A minibinder against a Roseovarius META domain-containing protein

The target was a META domain-containing protein from Roseovarius, or possibly one domain of it: MKELAAIIAALLSLNTCQKDETVTAYGGMGSWQLSKVSNTQVQQNIVLQLGAHGDVSVITPCTVMTARQIAPYPWFQLDDVREYSRNCPPTSVDTRAVSTIRRATLVEVVGDVLILSTDNDFDLEFSRRN

The starting design was a helical minibinder of 78 residues: QDPRNRAKLFIFFPKFLKSFPGGKELFYVFKKKRRELGIESVEKIMELFREVAKEFGIIDDEEIEKILEEARKLLASQ

Computed backbone of the complex, before any changes:
């Protein structure tokens, strides 16, 4: 066990300067406003934030979810998911959006458009917040 | 071209490719080459996909053309 632990520690030391392979490094950095759910325009104030080191936040009026991206672009997968209630009940749209983001498996960014998609082709579209 | 249509196209290809052994690798090579060549038009993106997919050799030429036809239908339905 000690020899294996020493080998693992040495390998981790050699990999201290890893590139960010998530969509954040491929145009995804920043804040994104939900604009469409399954091609239907929505007006709910739902914000996806993509940060360094795979950091993810989803902010709705009544829920905050935090997570970390663990898959390389164009794949999308969240780990370390935490959800926090705010002082109000979430709407069904907000609940569905958070659930869909948790289940998304693909992501793409072109300019000011971000799309998350699930394995059963349920898409969320976002526009960049400026 | 329309950034939304380009984003839809890049979501479409991996959905199909993930069912093929080596499909993820094919898609990674395709995206890398598109970025290196600076290709932005839908038509050139589809031509690049054809070239990379033929070179990878994991999808029959006839199936490659079916994938491209489905991509054209997706973009035309806007």
């Amino acid at each position: 066990m000690k020899e294996l632990a020493a080998i693992i520690a040495a390998l981790l030391s050699l990999n201290t300067c890893q590139k960010d392979e998530t969509v954040t490094a491929y145009g995804g950095m920043g804040s994104w406003q939900l604009s469409k759910v399954s091609n239907t325009q929505v007006q709910q104030n739902i914000v996806l934030q993509l940060g360094a080191h795979g950091d993810v936040s989803v902010i709705t009026p009544c829920t905050v979810m935090t997570a970390r991206q663990i898959a390389p672009y164009p794949w999308f997968q969240l780990d370390d998911v935490r959800e926090y209630s705010r002082n109000c009940p979430p709407t069904s749209v907000d609940t569905r959006a958070v659930s869909t983001i948790r289940r998304a498996t693909l992501v793409e960014v072109v300019g000011d458009v971000l799309i998350l998609s699930t394995d059963n082709d349920f898409d969320l579209e976002f526009s960049r917040r400026n | 071209q329309d950034p939304r249509n380009r984003a839809k196209l890049f979501i479409f290809f991996p959905k199909f490719l993930k069912s093929f052994p080596g499909g993820k690798e094919l898609f990674y090579v395709f995206k890398k080459k598109r970025r290196e060549l600076g290709i932005e038009s839908v038509e050139k993106i589809m031509e690049l996909f054809r070239e990379v997919a033929k070179e990878f050799g994991i999808i029959d030429d006839e199936e490659i053309e079916k994938i491209l036809e489905e991509a054209r239908k997706l973009l035309a339905s806007q």

The site combined target strand residues, including L106, E108, V110, I115 and E125, with loops carrying Y73, P74, W75 and D119. The binder's first helix lay mainly against the strands and its second beside Y73 to W75. Every structure and binding effect here was computed, not measured. Each variant was compared with the baseline, the best design up to that point.

V52T changed a third-helix valine that had no steady target contact. The model made the binder no more or less sticky, but could not place it confidently, so the tie was doubtful. The baseline stayed.

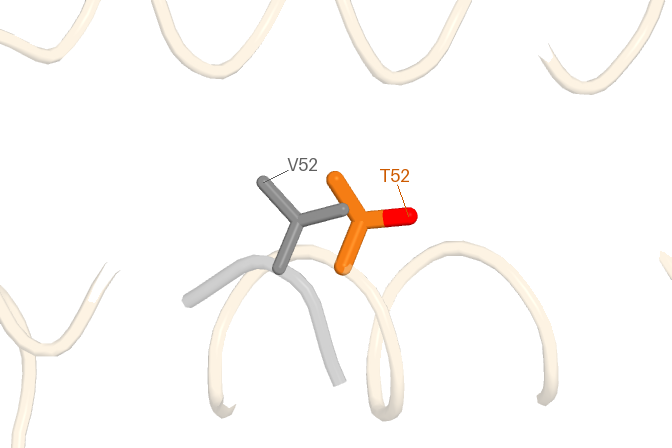
V52T, with no target residue near enough to draw; close-ups show old side chains in gray, new ones in orange and target residues in blue. In every panel, a dashed line is a polar contact in that particular model; some don't hold up in repeat predictions, and the text doesn't count them.

P14A/Y28D replaced a first-helix proline resting on target W75 and L106, and a second-helix tyrosine with no steady contact. Think of the pair as a large predicted upgrade; it became the baseline. A14 kept only L106, D28 made no steady contact, and binder K8 now reached target N39 and E125. Proline strains helices, so removing it may have seated this one better, though neither mutation was tested alone.

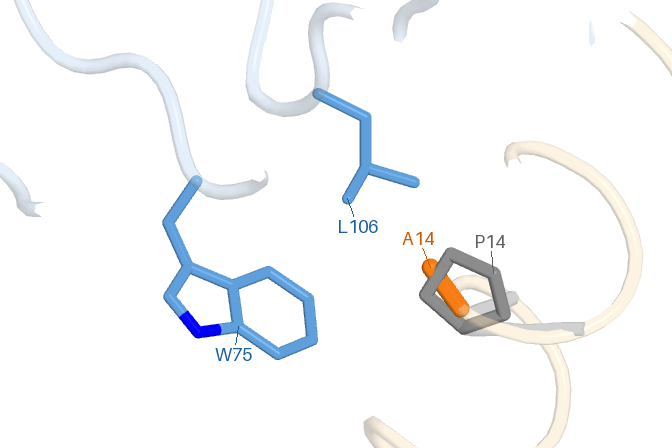
P14A beside target W75 and L106.

K8H altered that first-helix lysine, which hydrogen-bonded to target N39 and formed a salt bridge with E125. Against the baseline, the variant was predicted to bind more weakly and was dropped. H8 touched I115 and hydrogen-bonded to E125, but a shorter, mostly neutral side chain probably could not replace the charge pairing.

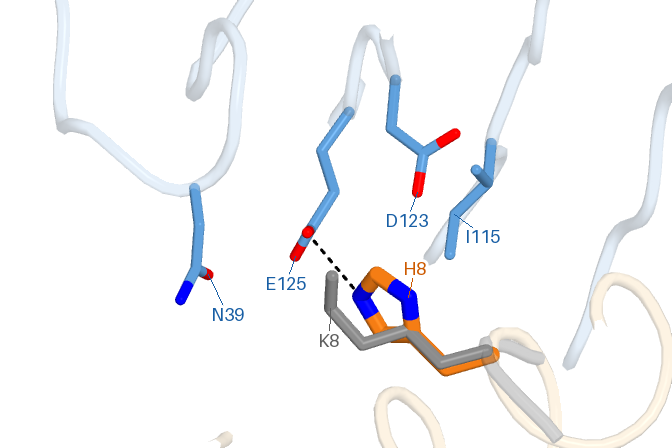
K8H with target N39, I115, D123 and E125.

A7L/A14S changed two first-helix alanines, one against target V110 and I115, the other against L106. This left the modelled binder far less sticky, with no reliable pose, and it was discarded. Leucine may have crowded a close fit, or serine may have suited its nonpolar neighbor poorly.

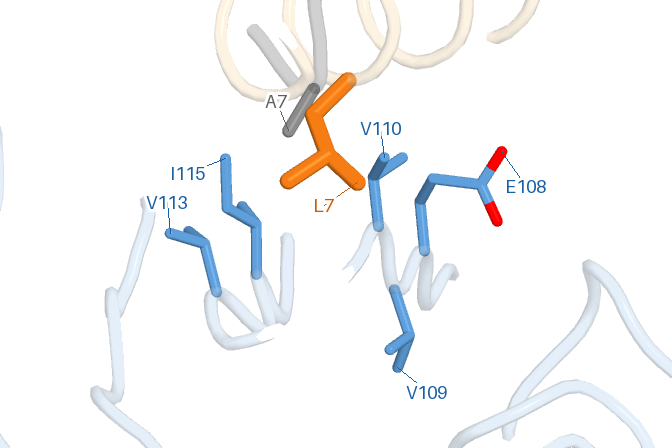
A7L near target V110, V113 and I115.

L68I swapped a fourth-helix leucine that made no steady target contact. It proved neutral for predicted binding and was not kept. Isoleucine also stayed out of the interface, which likely explained the tie.

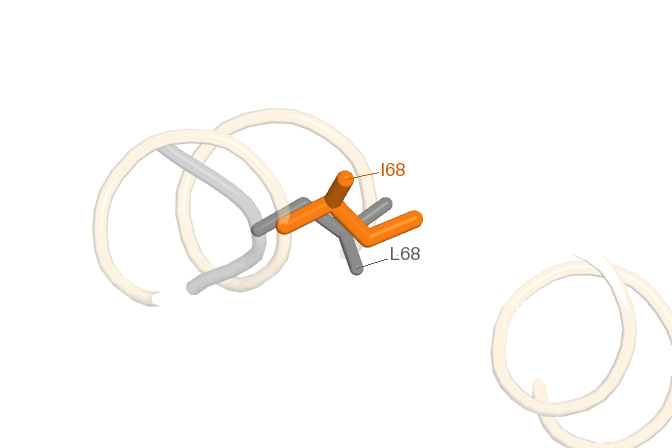
L68I, with no target residue close enough to show.

K24F replaced a second-helix lysine lying against target W75. The variant was expected to bind more weakly than the baseline and was set aside. Phenylalanine still touched W75, so the contacts offered no explanation. A flexible, positive side chain may suit the tryptophan better than another ring.

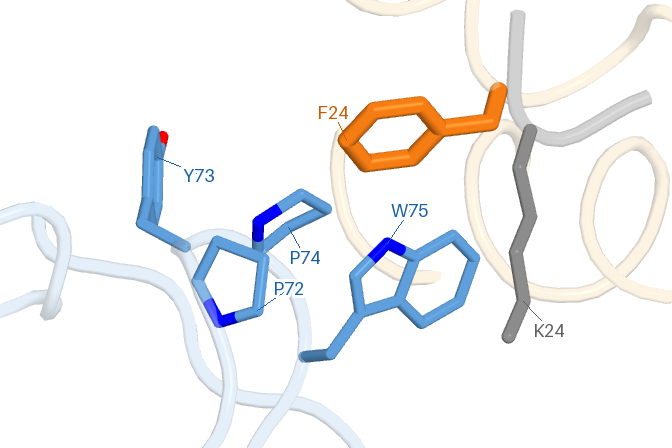
K24F beside target P72 to W75.

R35K/Q78E changed a second-helix arginine resting on target Y26 and the terminal glutamine, which grazed N39. Together they made the binder less sticky in the model and were rejected. K35 only brushed Y26, E78 still grazed N39, and binder K8 lost its bonds to N39 and E125. Either the looser tyrosine contact or an added negative charge disturbing K8 could have been responsible.

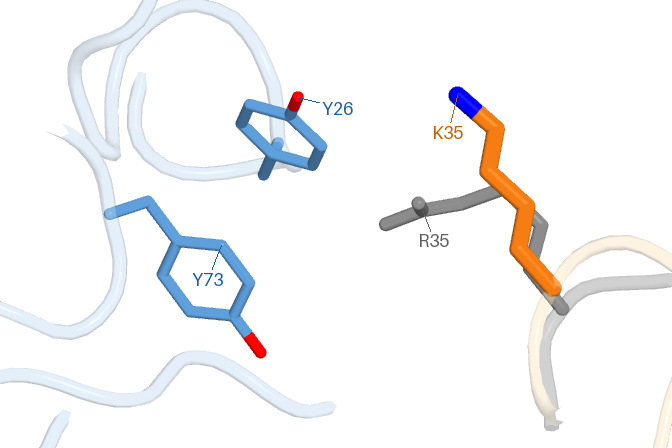
R35K with target Y26 and Y73.

R4N/K24H replaced the lysine on target W75 and a first-helix arginine that bonded to N39 and paired with E125, despite lying near positive K36. Count this as a large predicted downgrade, not carried forward. The model found no dependable pose. Asparagine lacks arginine's reach and charge, a plausible cause, but histidine may have contributed.

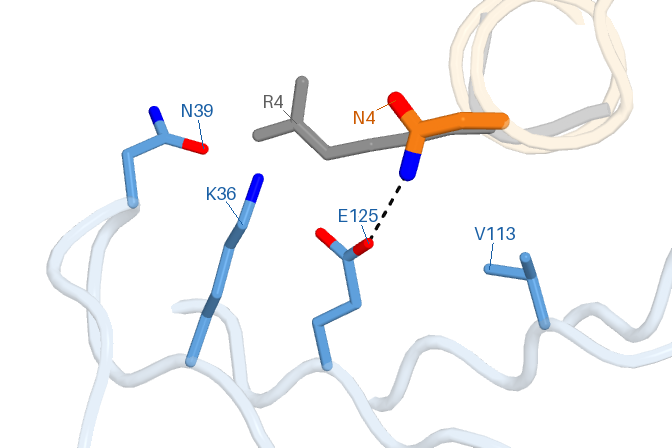
R4N among target K36, N39, V113 and E125.

I11M altered the first-helix isoleucine nestled among target L106, V107, E108 and S117. The variant was predicted to bind far more weakly than the baseline, which stayed. Its placement was uncertain too. Since methionine is also hydrophobic, this lone mutation suggested that the site needed isoleucine's compact, branched shape.

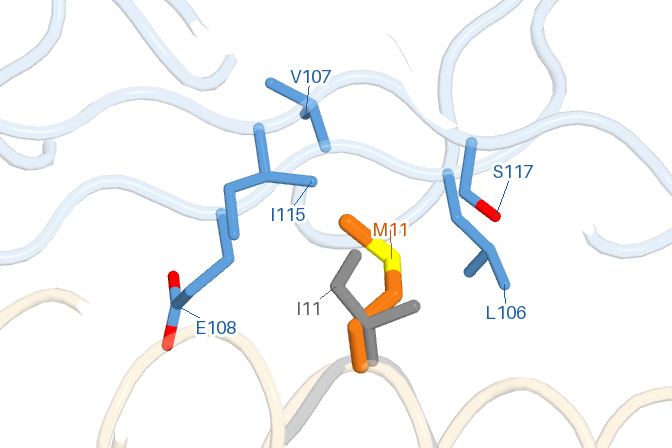
I11M, laid onto the earlier design's pose, with target L106, V107, E108, I115 and S117.

K18S/K31N removed two lysines. K18, in the first helix, touched target W75 and paired with D119; K31, in the second, lay against Y73 and hydrogen-bonded to its backbone. Modelled stickiness was about unchanged, and the baseline held. Both replacements kept the ring contacts while losing the polar bonds, suggesting those bonds were dispensable here, unless the two effects cancelled.

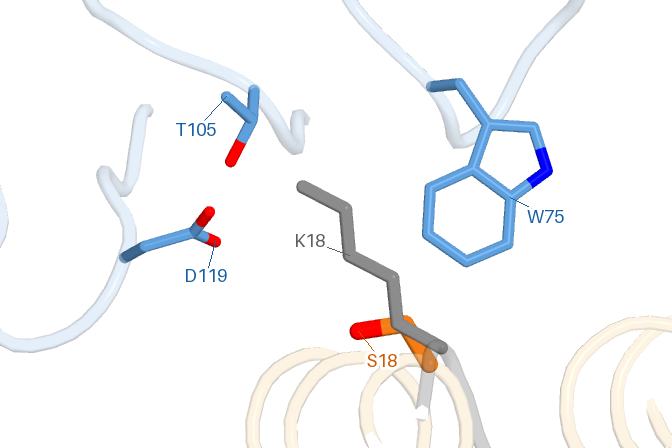
K18S with target W75, T105 and D119.

K31T/R34K changed the same lysine on target Y73, plus a second-helix arginine with no steady contact. This was a large upgrade to predicted binding and became the baseline. T31 touched both Y73 and P74, and K34 formed a salt bridge with E108. Binder F10 also gained P74, F27 gained W75 and D28 hydrogen-bonded to W75, while K15 left L106. The short threonine may have let the helix settle against the loop as K34 engaged the neighboring acid.

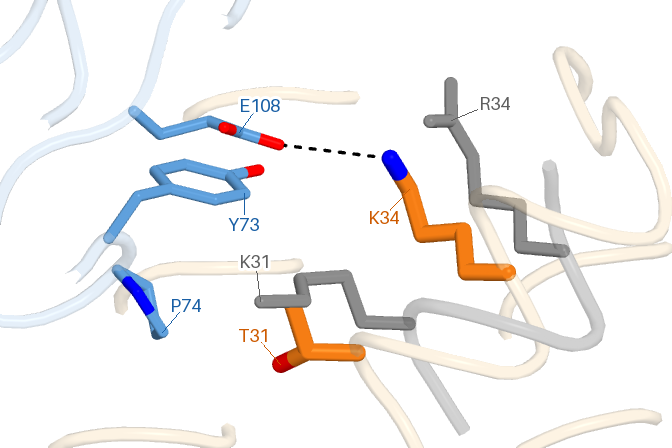
K31T/R34K with target Y73, P74 and E108.

R4K/K18E changed the arginine contacting target K36, N39 and E125, and the lysine now contacting W75, T105 and D119. Compared with the baseline, predicted binding was far weaker, and the variant was dropped. K4 still paired with E125 but lost N39 and remained near K36's like charge. E18 kept only W75, and binder A7 and I11 lost V110 and I115, respectively. Since serine at 18 had been tolerated in a pair, repulsion from D119 or the loss of arginine's broader bonding seemed likelier causes than the missing salt bridge.

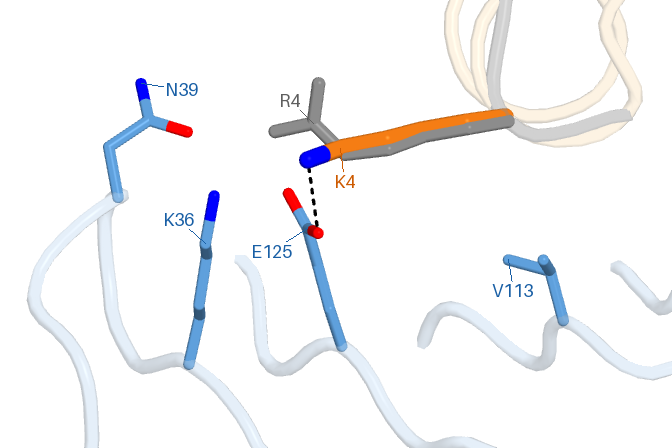
R4K with target K36, N39, V113 and E125.

P3V/F10M replaced two first-helix residues, a proline on target V110 and a phenylalanine against P74 and E108. The computed binder became far less sticky, and neither mutation was kept. V3 added V113, but M10 lost P74, binder T31 came off Y73 and P74, and D28 lost its hydrogen bond to W75. The phenyl ring may have braced the loop contacts, although proline's loss could also have mattered.

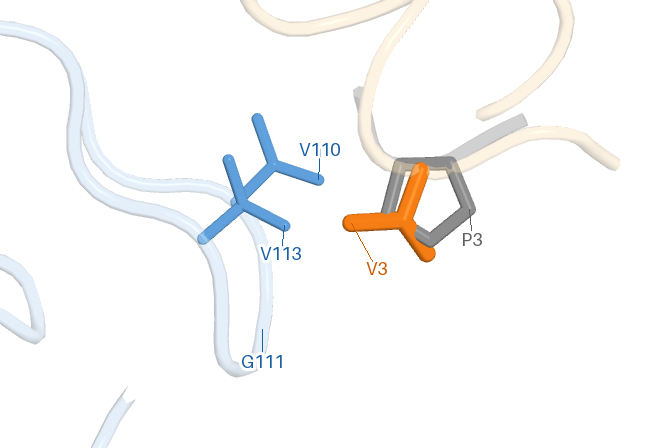
P3V near target V110, G111 and V113.

K24R/R35H changed the second-helix residues resting on target W75 and Y26, respectively. Think of this pair as neutral in the prediction; the baseline remained. R24 kept W75, while H35 kept Y26 and also touched and hydrogen-bonded to Y73. The replacements apparently preserved what mattered, and the extra contacts brought no net gain.

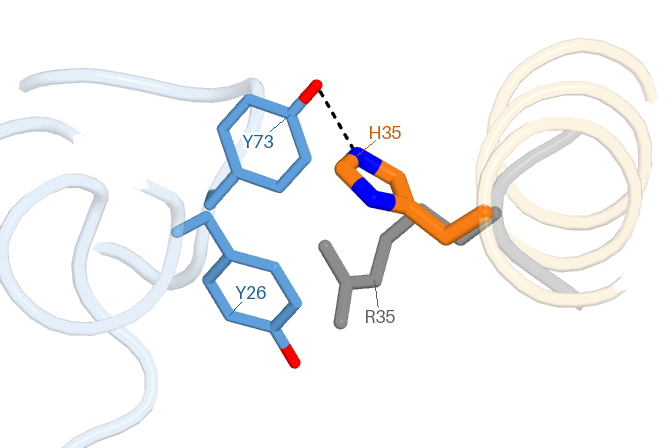
R35H with target Y26 and Y73.

L17A shortened a first-helix leucine with no steady target contact. The variant was predicted to bind more tightly than the baseline and replaced it. A17 made no steady contact either, but neighboring K18 gained target L106. The benefit was presumably indirect, perhaps a small adjustment in how the helices sat.

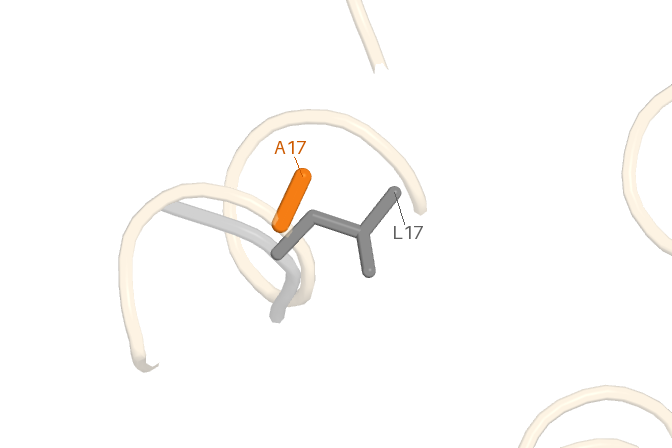
L17A, with no target residue within drawing range.

P3S/A14K changed the proline on target V110 and the alanine on L106. The mutations rendered the modelled binder far less sticky and were discarded. S3 kept V110. K14 kept L106, hydrogen-bonded to the P74 and V107 backbones and paired with E108, yet binder K8 lost its E125 salt bridge and F10 lost P74. The long lysine may have wedged into a tight space, though serine could have shared the blame.

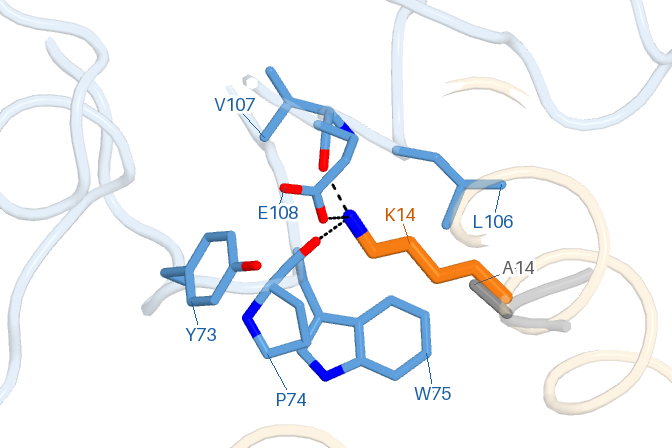
A14K, with the old binder laid onto the new pose, near target P74, L106, V107 and E108.

T31K returned lysine to the position where threonine touched target Y73 and P74. It was a predicted downgrade, so threonine stayed. K31 regained the backbone hydrogen bond to Y73 but lost P74, and binder K18 left L106, although K8, A14 and K15 gained contacts. This isolated a contribution from threonine, probably its close fit to both loop residues, which neither lysine nor asparagine had achieved.

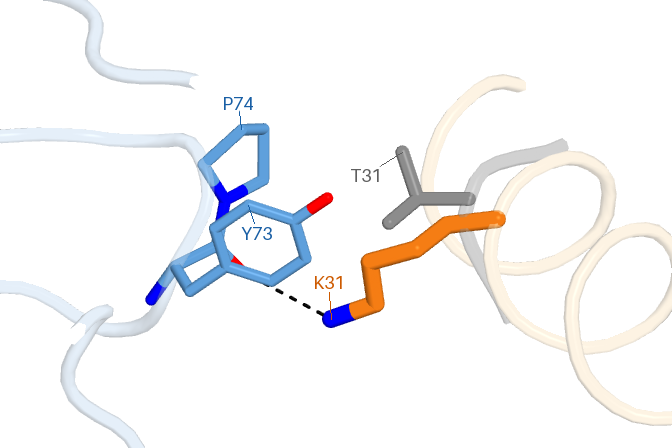
T31K beside target Y73 and P74.

D28E lengthened the second-helix aspartate that touched and hydrogen-bonded to target W75. Variant and baseline were predicted to bind about equally, and aspartate was retained. Glutamate made the same contacts, suggesting that either acid could serve.

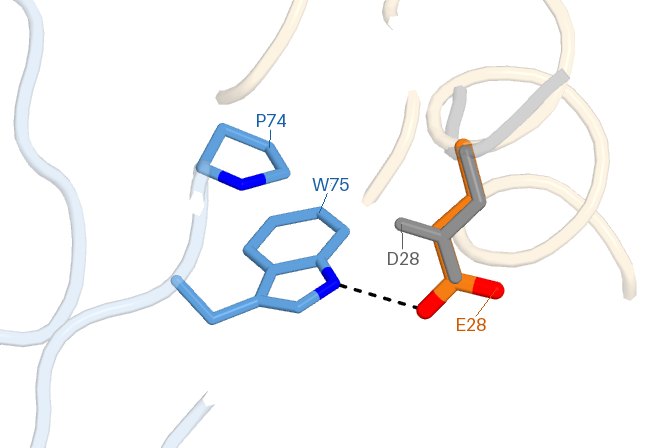
D28E with target P74 and W75.

The best design carried P14A/L17A/Y28D/K31T/R34K. It had a confidently modelled interface and far better predicted binding than the start: QDPRNRAKLFIFFAKFAKSFPGGKELFDVFTKKKRELGIESVEKIMELFREVAKEFGIIDDEEIEKILEEARKLLASQ

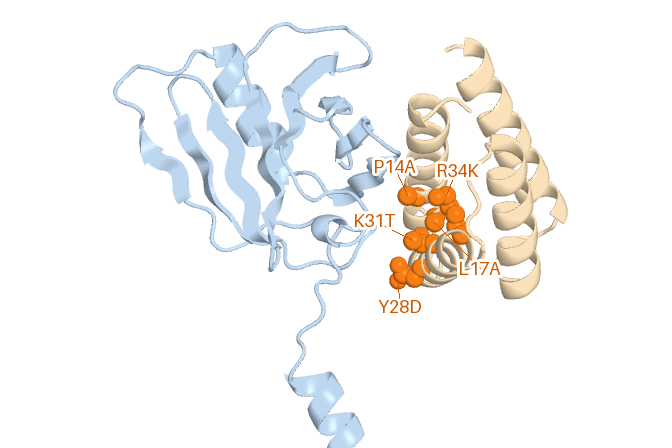
The final complex, with the target pale blue, the binder pale orange and side chains differing from the start as orange spheres.

For this target, the predictions favored a close-fitting first helix, with branched I11 over the strands. Mostly on evidence from paired mutations, they also favored small A7 and A14 against target V110, I115 and L106, aromatic F10 against P74, and P3 on V110. Positive R4 and K8 suited target E125, and a small residue at binder position 17 helped without touching the target.

On the second helix, the predictions favored compact T31 against target Y73 and P74, lysine or arginine at 24 and either acid at 28 beside W75, and arginine or histidine at 35 on Y26. K34 complemented target E108, though it was never tested alone. The predictions argued against methionine at 11, histidine at 8, phenylalanine at 24 and lysine at 31, and less certainly against proline at 14, bulk at 7 or 14, and an acid at 18 facing target D119. Added contacts were no guarantee of better predicted binding when existing ones were lost.